# A minibinder against a cobalamin-binding domain

The target is a cobalamin B12-binding domain-containing protein from Actinomycetes, possibly one domain of a longer chain.

Target sequence: MAVGSGNGLSIVISSTASDTHTWNLVFLRMYLEELGHDVVNLGPCVAEDELVPGCLDARPDVIVLSSVNGHGFRDGLRAIARIREHPDLRGVTTVIGGKLDVAALTADQERALADAGFDAVFSDSHPGGSFVALLAGVRAELAS

Starting binder, 63 residues: MSSRALEEFKKQLTEPLQQKMLSADPEKKEKIKKFIEKLKEMNRPELFDLFFGDPTDFIDILP

Predicted complex (target, then binder):
Amino acid sequence: MAVGSGNGLSIVISSTASDTHTWNLVFLRMYLEELGHDVVNLGPCVAEDELVPGCLDARPDVIVLSSVNGHGFRDGLRAIARIREHPDLRGVTTVIGGKLDVAALTADQERALADAGFDAVFSDSHPGGSFVALLAGVRAELAS
Amino acid sequence: MSSRALEEFKKQLTEPLQQKMLSADPEKKEKIKKFIEKLKEMNRPELFDLFFGDPTDFIDILP
């Protein structure tokens, strides 16, 4: 496990397979670096065959998937399945956020993402659990 | 790298949005214009909600 400078976490951020947006990732990188974390940005349009090798290379403490094109629910389910099946990644704290469906994400969809293995889901129908608090919890667990 | 990084982010996002306005129909042009005005006033929690939590009416204009 990589540990960031200044007691920061090592964090991978990535878009999902169908999402070409970039500025959500630019924002997340700035946001996480200001909190003291080391960020590897895998970029837009990251299919699961690219996501897994990118995460293995980076050895992150946290994986953050970001999608704003409205297809993150389906893309996220595919991505998390690959993460959780890989023995070197299956224990890594993994979250997803953004505009994950074209309509408001339903409670059933949120539960499906959680059941598939996401540690947290950030969406319009469930705005803002404290992302900062989740990261602080991961940091505390790694320090113990 | 607190307020300087945030202001630089806003400037860098504004440039491609302004370019997109040049070819946009009147409805999309007005939407981009309103977003640029809103962006100037947003703080970090609001930007987080925009990009990672709270969906916005701006999904079709974000680069």
């Amino acid at each position: 496990m990589a540990v960031g400078s200044g007691n920061g976490l090592s964090i991978v951020i990535s878009s999902t397979a169908s999402d070409t947006h970039t500025w959500n990732l630019v924002f997340l990188r700035m946001y996480l670096e200001e909190l003291g974390h080391d960020v590897v940005n895998l970029g837009p349009c990251v299919a699961e065959d690219e996501l897994v090798p990118g995460c293995l290379d980076a050895r992150p403490d946290v994986i953050v998937l970001s999608s704003v094109n409205g297809h993150g629910f389906r893309d996220g389910l595919r991505a998390i399945a690959r993460i959780r099946e890989h023995p070197d990644l299956r224990g890594v704290t993994t979250v997803i956020g953004g505009k994950l469906d074209v309509a408001a994400l339903t409670a059933d969809q949120e539960r499906a993402l959680a059941d598939a293995g996401f540690d947290a889901v950030f969406s319009d129908s469930h705005p803002g659990g404290s992302f900062v608090a989740l990261l602080a919890g991961v940091r505390a667990e790694l320090a113990s | 790298m607190s307020s300087r990084a945030l202001e630089e982010f806003k400037k860098q996002l504004t440039e491609p949005l302004q370019q997109k306005m040049l070819s946009a129909d009147p409805e999309k042009k007005e939407k981009i214009k309103k977003f640029i005005e809103k962006l100037k006033e947003m703080n970090r929690p609001e930007l987080f909600d925009l990009f990672f939590g709270d969906p916005t009416d701006f999904i079709d204009i974000l680069p």

The site combines a helical face (target W23, F27, M30, Y31 and E34), a hydrophobic patch on the strands (V64, I96 and F122), and the surrounding loops. The binder meets it with helix 1, helix 3 and a C-terminal loop. All structures are models, and computation alone decides whether a change strengthens, weakens or maintains binding.

Every mutation is in the binder. Each mutant is compared with the parent, the best design up to that point.

## The strand patch and the helical face

F52S changes the helix 3 phenylalanine that lies against target L28, V64, S66, I96, G97 and F122, with a backbone hydrogen bond to G98. The mutation is predicted to be strongly deleterious. The mutant cannot be placed reliably on the target, probably because a small polar side chain leaves this largely hydrophobic pocket unfilled.

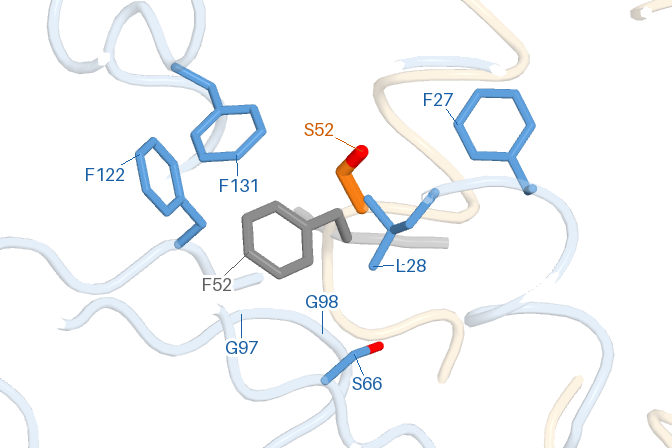
F52S superimposed on the parent's pose near target L28, S66 and F122, with the old side chain gray, the new one orange and target residues blue. These views use one predicted model apiece and draw its polar contacts as dashes; some don't hold up in repeat predictions, and the text doesn't count them.

Q12I replaces a helix 1 glutamine resting against target W23. It is predicted to be deleterious. I12 only grazes target M30, and binder L13 and P16 also lose W23, although L62 and P63 make new contacts with it. The shorter, branched side chain may fit the tryptophan less well despite being more hydrophobic.

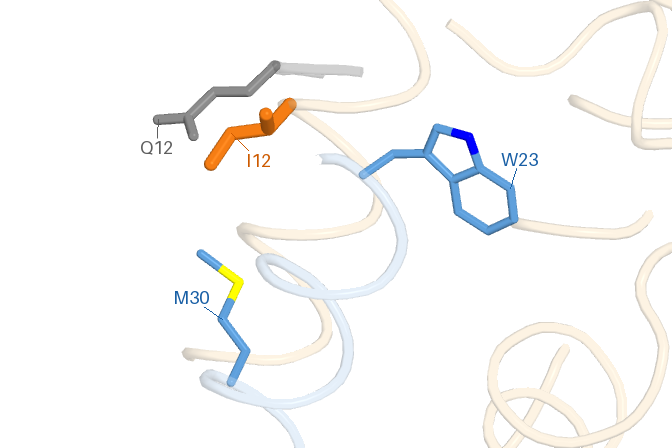
Q12I with target W23 and M30.

F9Y+G53F alters F9 in helix 1, which contacts target W23, V26 and F27, and G53 in helix 3, which brushes target G98, S123 and D124. The pair is predicted to be deleterious. Y9 hydrogen-bonds to the target W23 backbone and contacts V26, F27 and M30, while F53 meets target F122 and H126. Binder L13 and P16 lose W23. The added bulk may shift the binder, but neither mutation can be blamed individually.

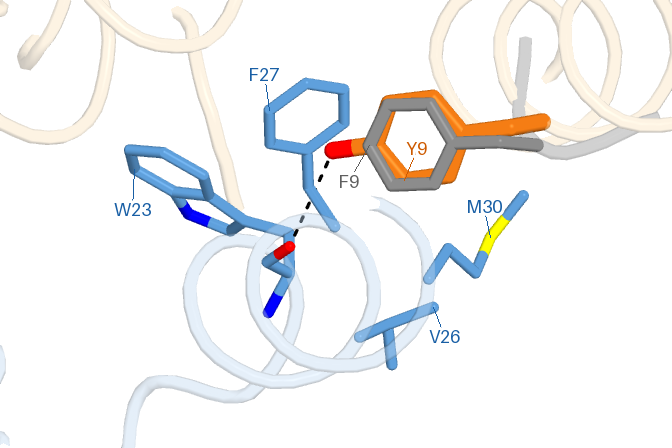
F9Y with target W23, V26, F27 and M30.

G53A adds just a methyl group at that lightly contacting glycine. The effect is predicted to be neutral. A53 reaches target F122 and P127, but other contacts rearrange: binder F48 trades target F27 for F122, and F51 loses target N24. Gains and losses may cancel, and G53 stays.

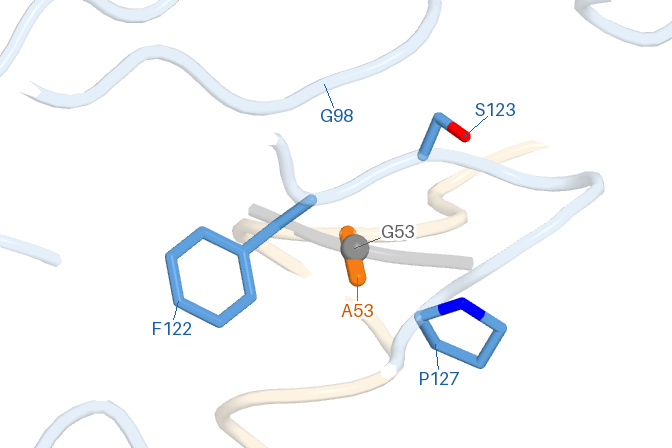
G53A with target G98, F122, S123 and P127.

F52D puts a carboxylate in place of the ring that sits among target L28, V64 and F122. This is predicted to be strongly deleterious. No dependable binding mode emerges, consistent with the cost of losing the ring and burying a charge among nonpolar residues.

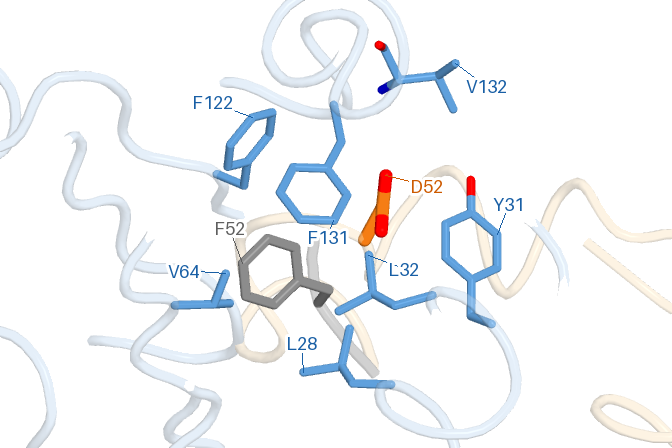
F52D superimposed on the parent's pose near target L28, V64, F122 and F131.

## The C-terminal loop and helix 3

D54G removes a loop aspartate in marginal contact with target D124. It is predicted to be beneficial, and the mutant becomes the parent. G54 is still only marginally in contact with D124, but binder G53 now forms a backbone hydrogen bond with that residue. Binder L62 gains target V68, while P63 loses its hydrogen bond to T22. Relief of repulsion between the aspartates is a plausible reason, as is glycine's freedom to turn at the end of a helix.

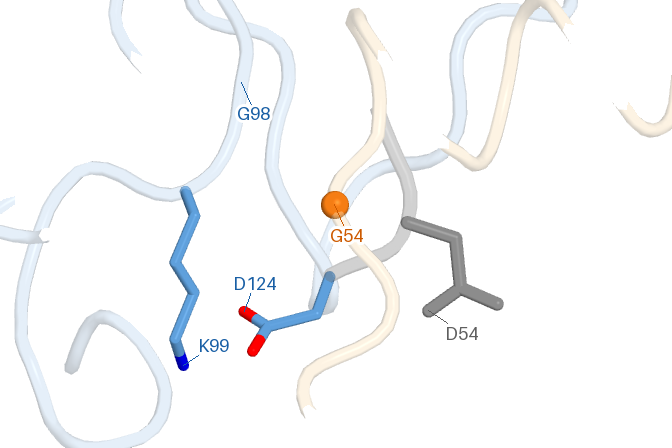
D54G with target G98, K99 and D124.

I59P+L62K changes two loop residues. I59 contacts target V68 and K99, while L62 contacts V68 and hydrogen-bonds to target H21 through backbone. Together they are predicted to be strongly deleterious. P59 makes no lasting contact, K62 merely skims target T20, and binder P63 loses its backbone hydrogen bond to W23. The loop probably loses its hydrophobic anchorage, though each mutation's share is unknown.

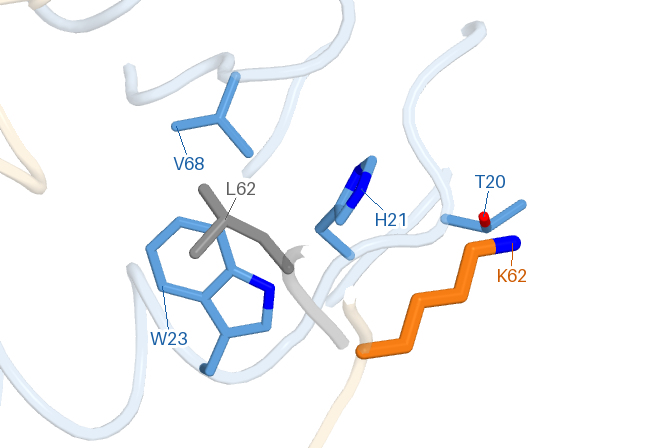
L62K with target T20, H21, W23 and V68.

F51M+G53N replaces F51, which lies against target W23, N24 and F27, and G53, with its backbone bond to target D124. The combination is predicted to be strongly deleterious. M51 keeps W23 and F27 but not N24, and N53 keeps the backbone bond. Binder L62 loses target H21 and V68. Methionine may be a poor substitute for a flat ring between two aromatics, although the asparagine could also contribute.

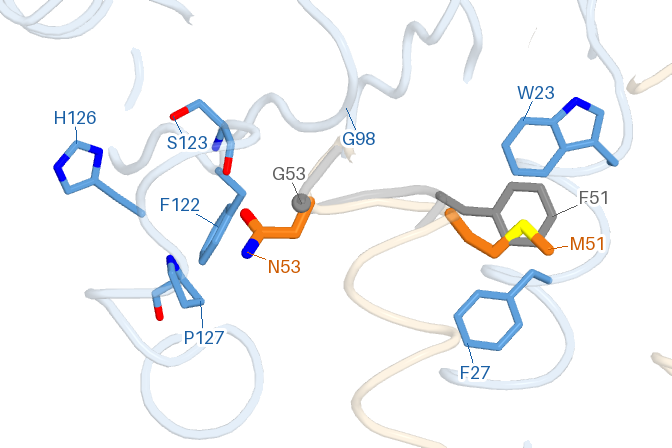
F51M+G53N with target W23, F27, F122, S123 and P127.

F52E revisits the pocket phenylalanine, whose contacts in this parent also include target F131. It too is predicted to be strongly deleterious. The model finds no convincing placement, so glutamate's extra length over aspartate apparently does nothing to make a charge acceptable here.

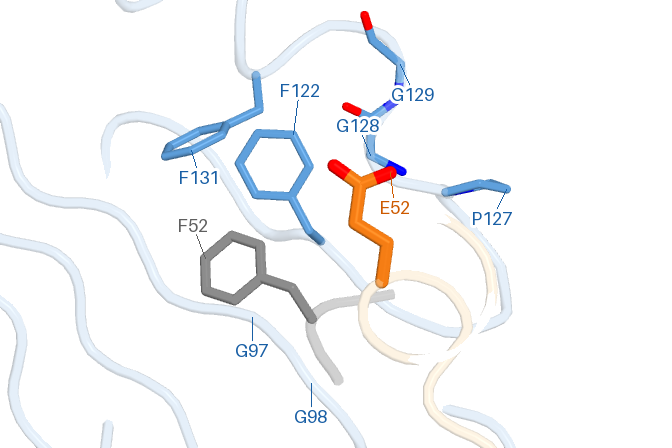
F52E superimposed on the parent's pose near target G97, G98, F122 and F131.

F51L+G53A again changes the ring beside target W23, N24 and F27 and the glycine bonded to target D124. The result is predicted to be strongly deleterious. L51 retains W23 and F27, A53 lacks the backbone bond, and binder Q12 and P16 lose W23. Since G53A alone is neutral in the earlier parent, suspicion falls on the loss of the aromatic ring, with the caveat that alanine may behave differently next to G54.

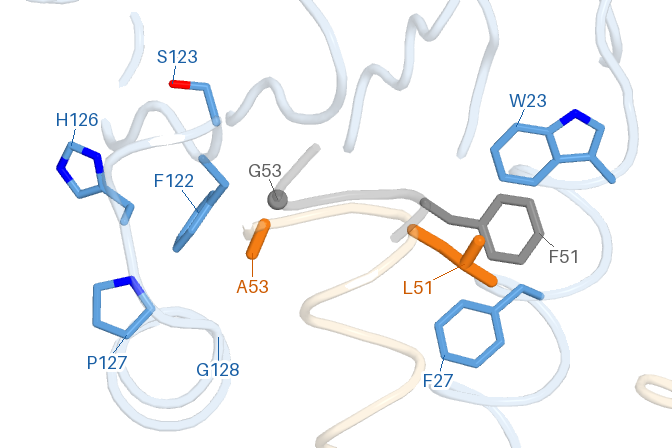
F51L+G53A with target W23, F27, F122, S123 and H126.

## Helices 1 and 3 and their surroundings

A5K+L47A changes A5 in helix 1, against target M30, and L47 in helix 3, against target F27. This mutant is predicted to be deleterious. K5 contacts M30 and reaches target E34, and A47 still touches F27. However, binder F9 loses target M30, F51 loses N24 and L62 loses V68. Thinner coverage of F27 may outweigh any attraction between lysine and glutamate, but the two effects are not separated.

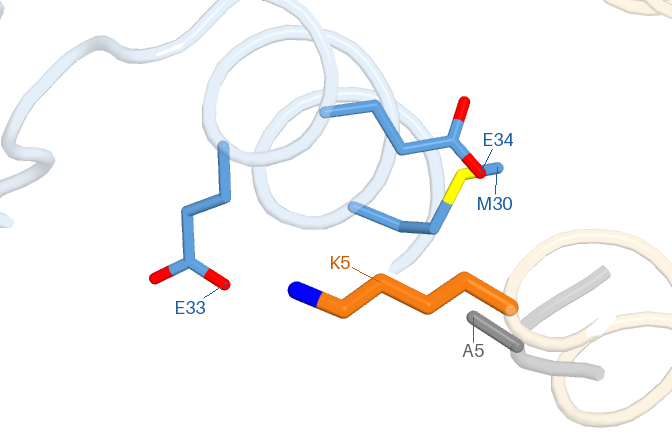
A5K with target M30, E33 and E34.

D49M replaces a helix 3 aspartate at the fringe of target P127 and G128. The swap is predicted to be neutral and is not kept. M49 contacts target S125, and binder R44 gains target Y31. Contact with a polar loop residue probably offers methionine little hydrophobic burial.

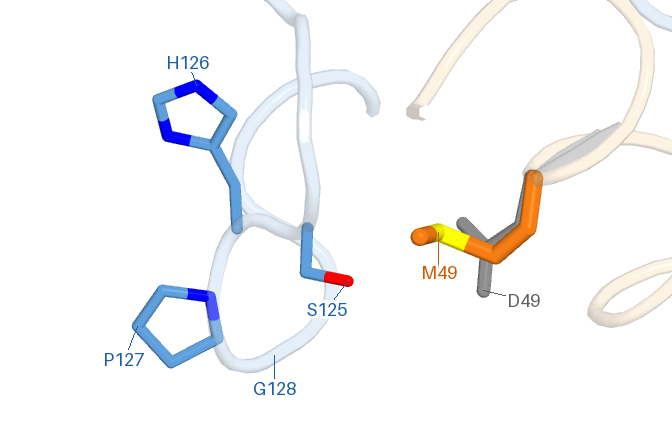
D49M with target S125, H126, P127 and G128.

F52N+I59S makes polar substitutions at the pocket phenylalanine and at the loop isoleucine against target V68 and K99. The pair is predicted to be strongly deleterious. N52 hydrogen-bonds to target S66 and keeps the backbone bond to G98, while S59 forms a backbone hydrogen bond with target H21. Both lose their nonpolar contacts, and binder L62 loses H21 and V68. The new hydrogen bonds apparently cannot replace the packing, in line with the other F52 mutants, though I59S may add to the damage.

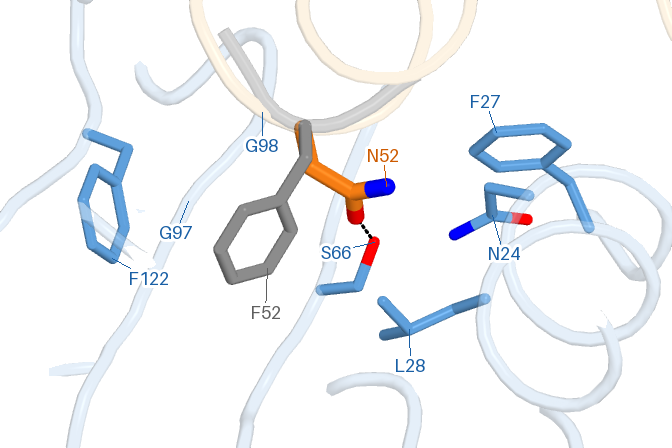
F52N with target L28, S66, G97, G98 and F122.

F9V shrinks the helix 1 residue that spans target W23, V26, F27 and M30 in this parent. On its own, it is predicted to be strongly deleterious. The binder's position on the target becomes uncertain. Valine is hydrophobic but probably too short to bridge this surface, and its branching is also less suited to a helix.

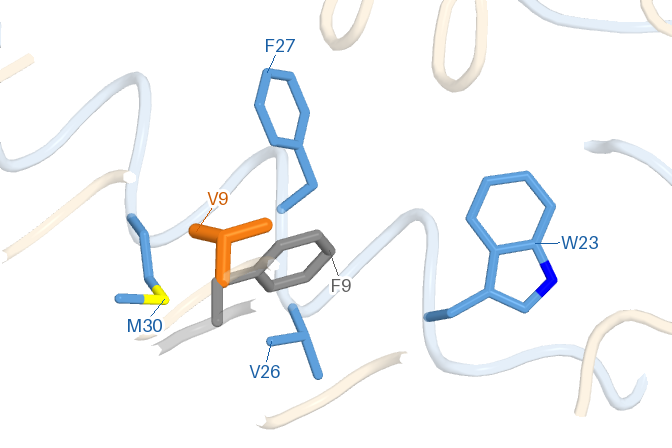
F9V with target W23, V26, F27 and M30.

## Around target D124

G53L+I61V changes the glycine bonded to target D124 and a loop isoleucine with no persistent target contact. The combination is predicted to be beneficial, and both mutations pass into the new parent. L53 keeps the backbone bond and adds contacts with target F122, S123 and P127, while V61 remains uninvolved. Binder R44 gains target Y31, though F48 loses G128 and F52 loses I96. Leucine covering the pocket's nonpolar rim is the likelier explanation, but an indirect effect of V61 is possible.

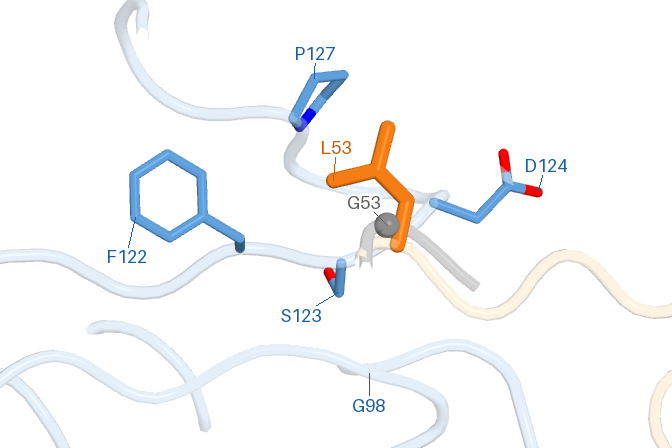
G53L with target G98, F122, S123, D124 and P127.

L53A trims that leucine, which rests on target F122, S123 and P127, while leaving V61 in place. This is predicted to be deleterious. A53 makes only glancing contacts and lacks the backbone bond to target D124. Farther away, binder R44 loses target Y31 and its salt bridge to E34, as M1 moves against that helix. The comparison isolates a contribution from leucine, probably because alanine is too small to cover the rim.

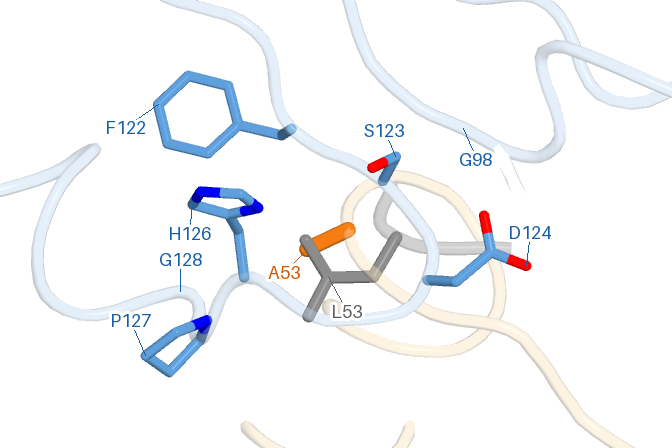
L53A with target F122, S123, D124 and P127.

P55L replaces a loop proline that, in this parent, only brushes target D124. It is predicted to be beneficial and is carried forward. L55 makes fuller contact with D124, while binder L53 loses target S123 and I59 loses V68. Leucine against an aspartate is not an obvious match, so the contacts explain little. Releasing proline's backbone constraint may help the loop settle.

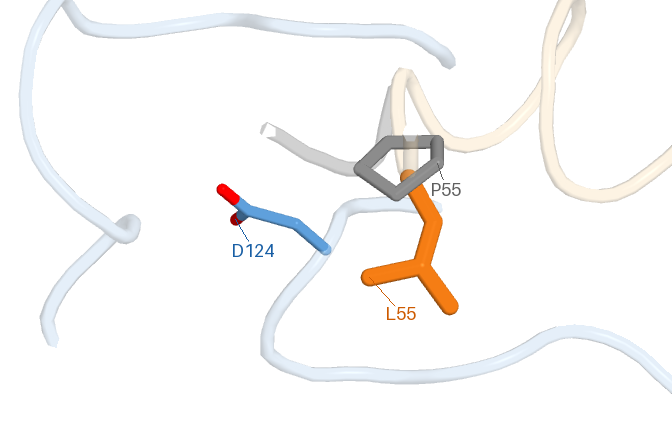
P55L with target D124.

## Helix 1 and the pocket

A5M+P16A alters A5, now only lightly touching target M30 and E34, and P16, which lies against target W23. The pair is predicted to be neutral, so the parent is unchanged. M5 contacts M30 and A16 maintains the contact with W23. These peripheral positions appear tolerant, although opposing effects could be cancelling.

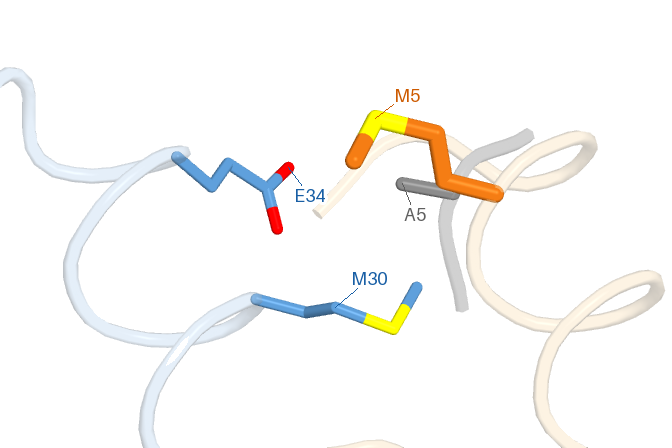
A5M with target M30 and E34.

F52Q substitutes an amide for the ring against target L28, V64, S66, G97, F122 and F131. It is predicted to be strongly deleterious. The mutant has no well-defined bound arrangement. Because glutamine is uncharged and fairly long, the common problem at this position seems to be the loss of a large nonpolar ring, rather than charge or length alone.

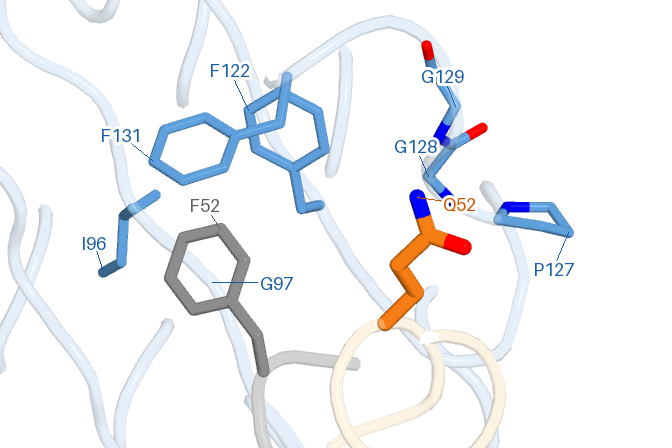
F52Q superimposed on the parent's pose near target I96, G97, F122 and F131.

## What the target wants from a binder

The best design carries G53L+D54G+P55L+I61V. It is predicted to bind far better than the starting binder, and its interface is modelled with confidence.

Final binder: MSSRALEEFKKQLTEPLQQKMLSADPEKKEKIKKFIEKLKEMNRPELFDLFFLGLTDFIDVLP

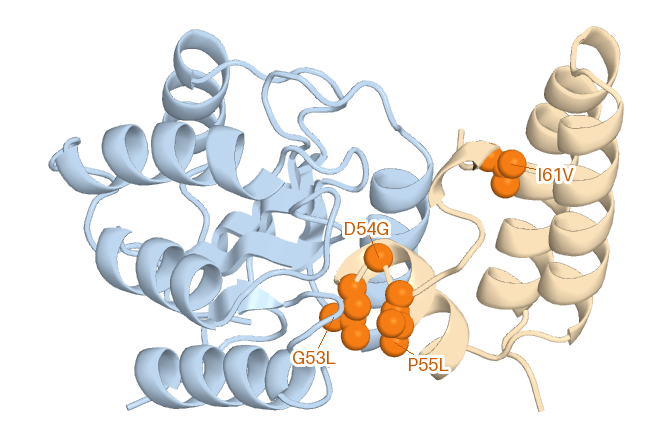
The final complex, with the target pale blue, the binder pale orange and side chains that differ from the start as orange spheres.

The predictions favor two aromatic anchors: binder F52 in the pocket lined by target L28, V64, F122 and F131, and binder F9 across target W23, V26, F27 and M30. They also favor keeping F51 beside target W23 and F27, although that evidence comes from double mutants. Binder F48 lies against target F27, Y31 and F131, and R44 forms a salt bridge with target E34, but neither is tested by mutation.

Around target F122, P127 and D124, the preferred binder sequence is leucine at 53, glycine in place of aspartate at 54 and leucine at 55. V61 has no demonstrated role. Double mutants suggest keeping hydrophobic I59 and L62, which meet target K99 and V68 in a loop that also hydrogen-bonds to target H21, T22 and W23.

The predictions disfavor polar or charged residues at binder position 52, valine at 9, isoleucine in place of Q12, and cutting L53 back to alanine. Methionine contacts at the periphery, from positions 5 and 49, bring no evident gain, and new hydrogen bonds are not expected to make up for lost hydrophobic packing.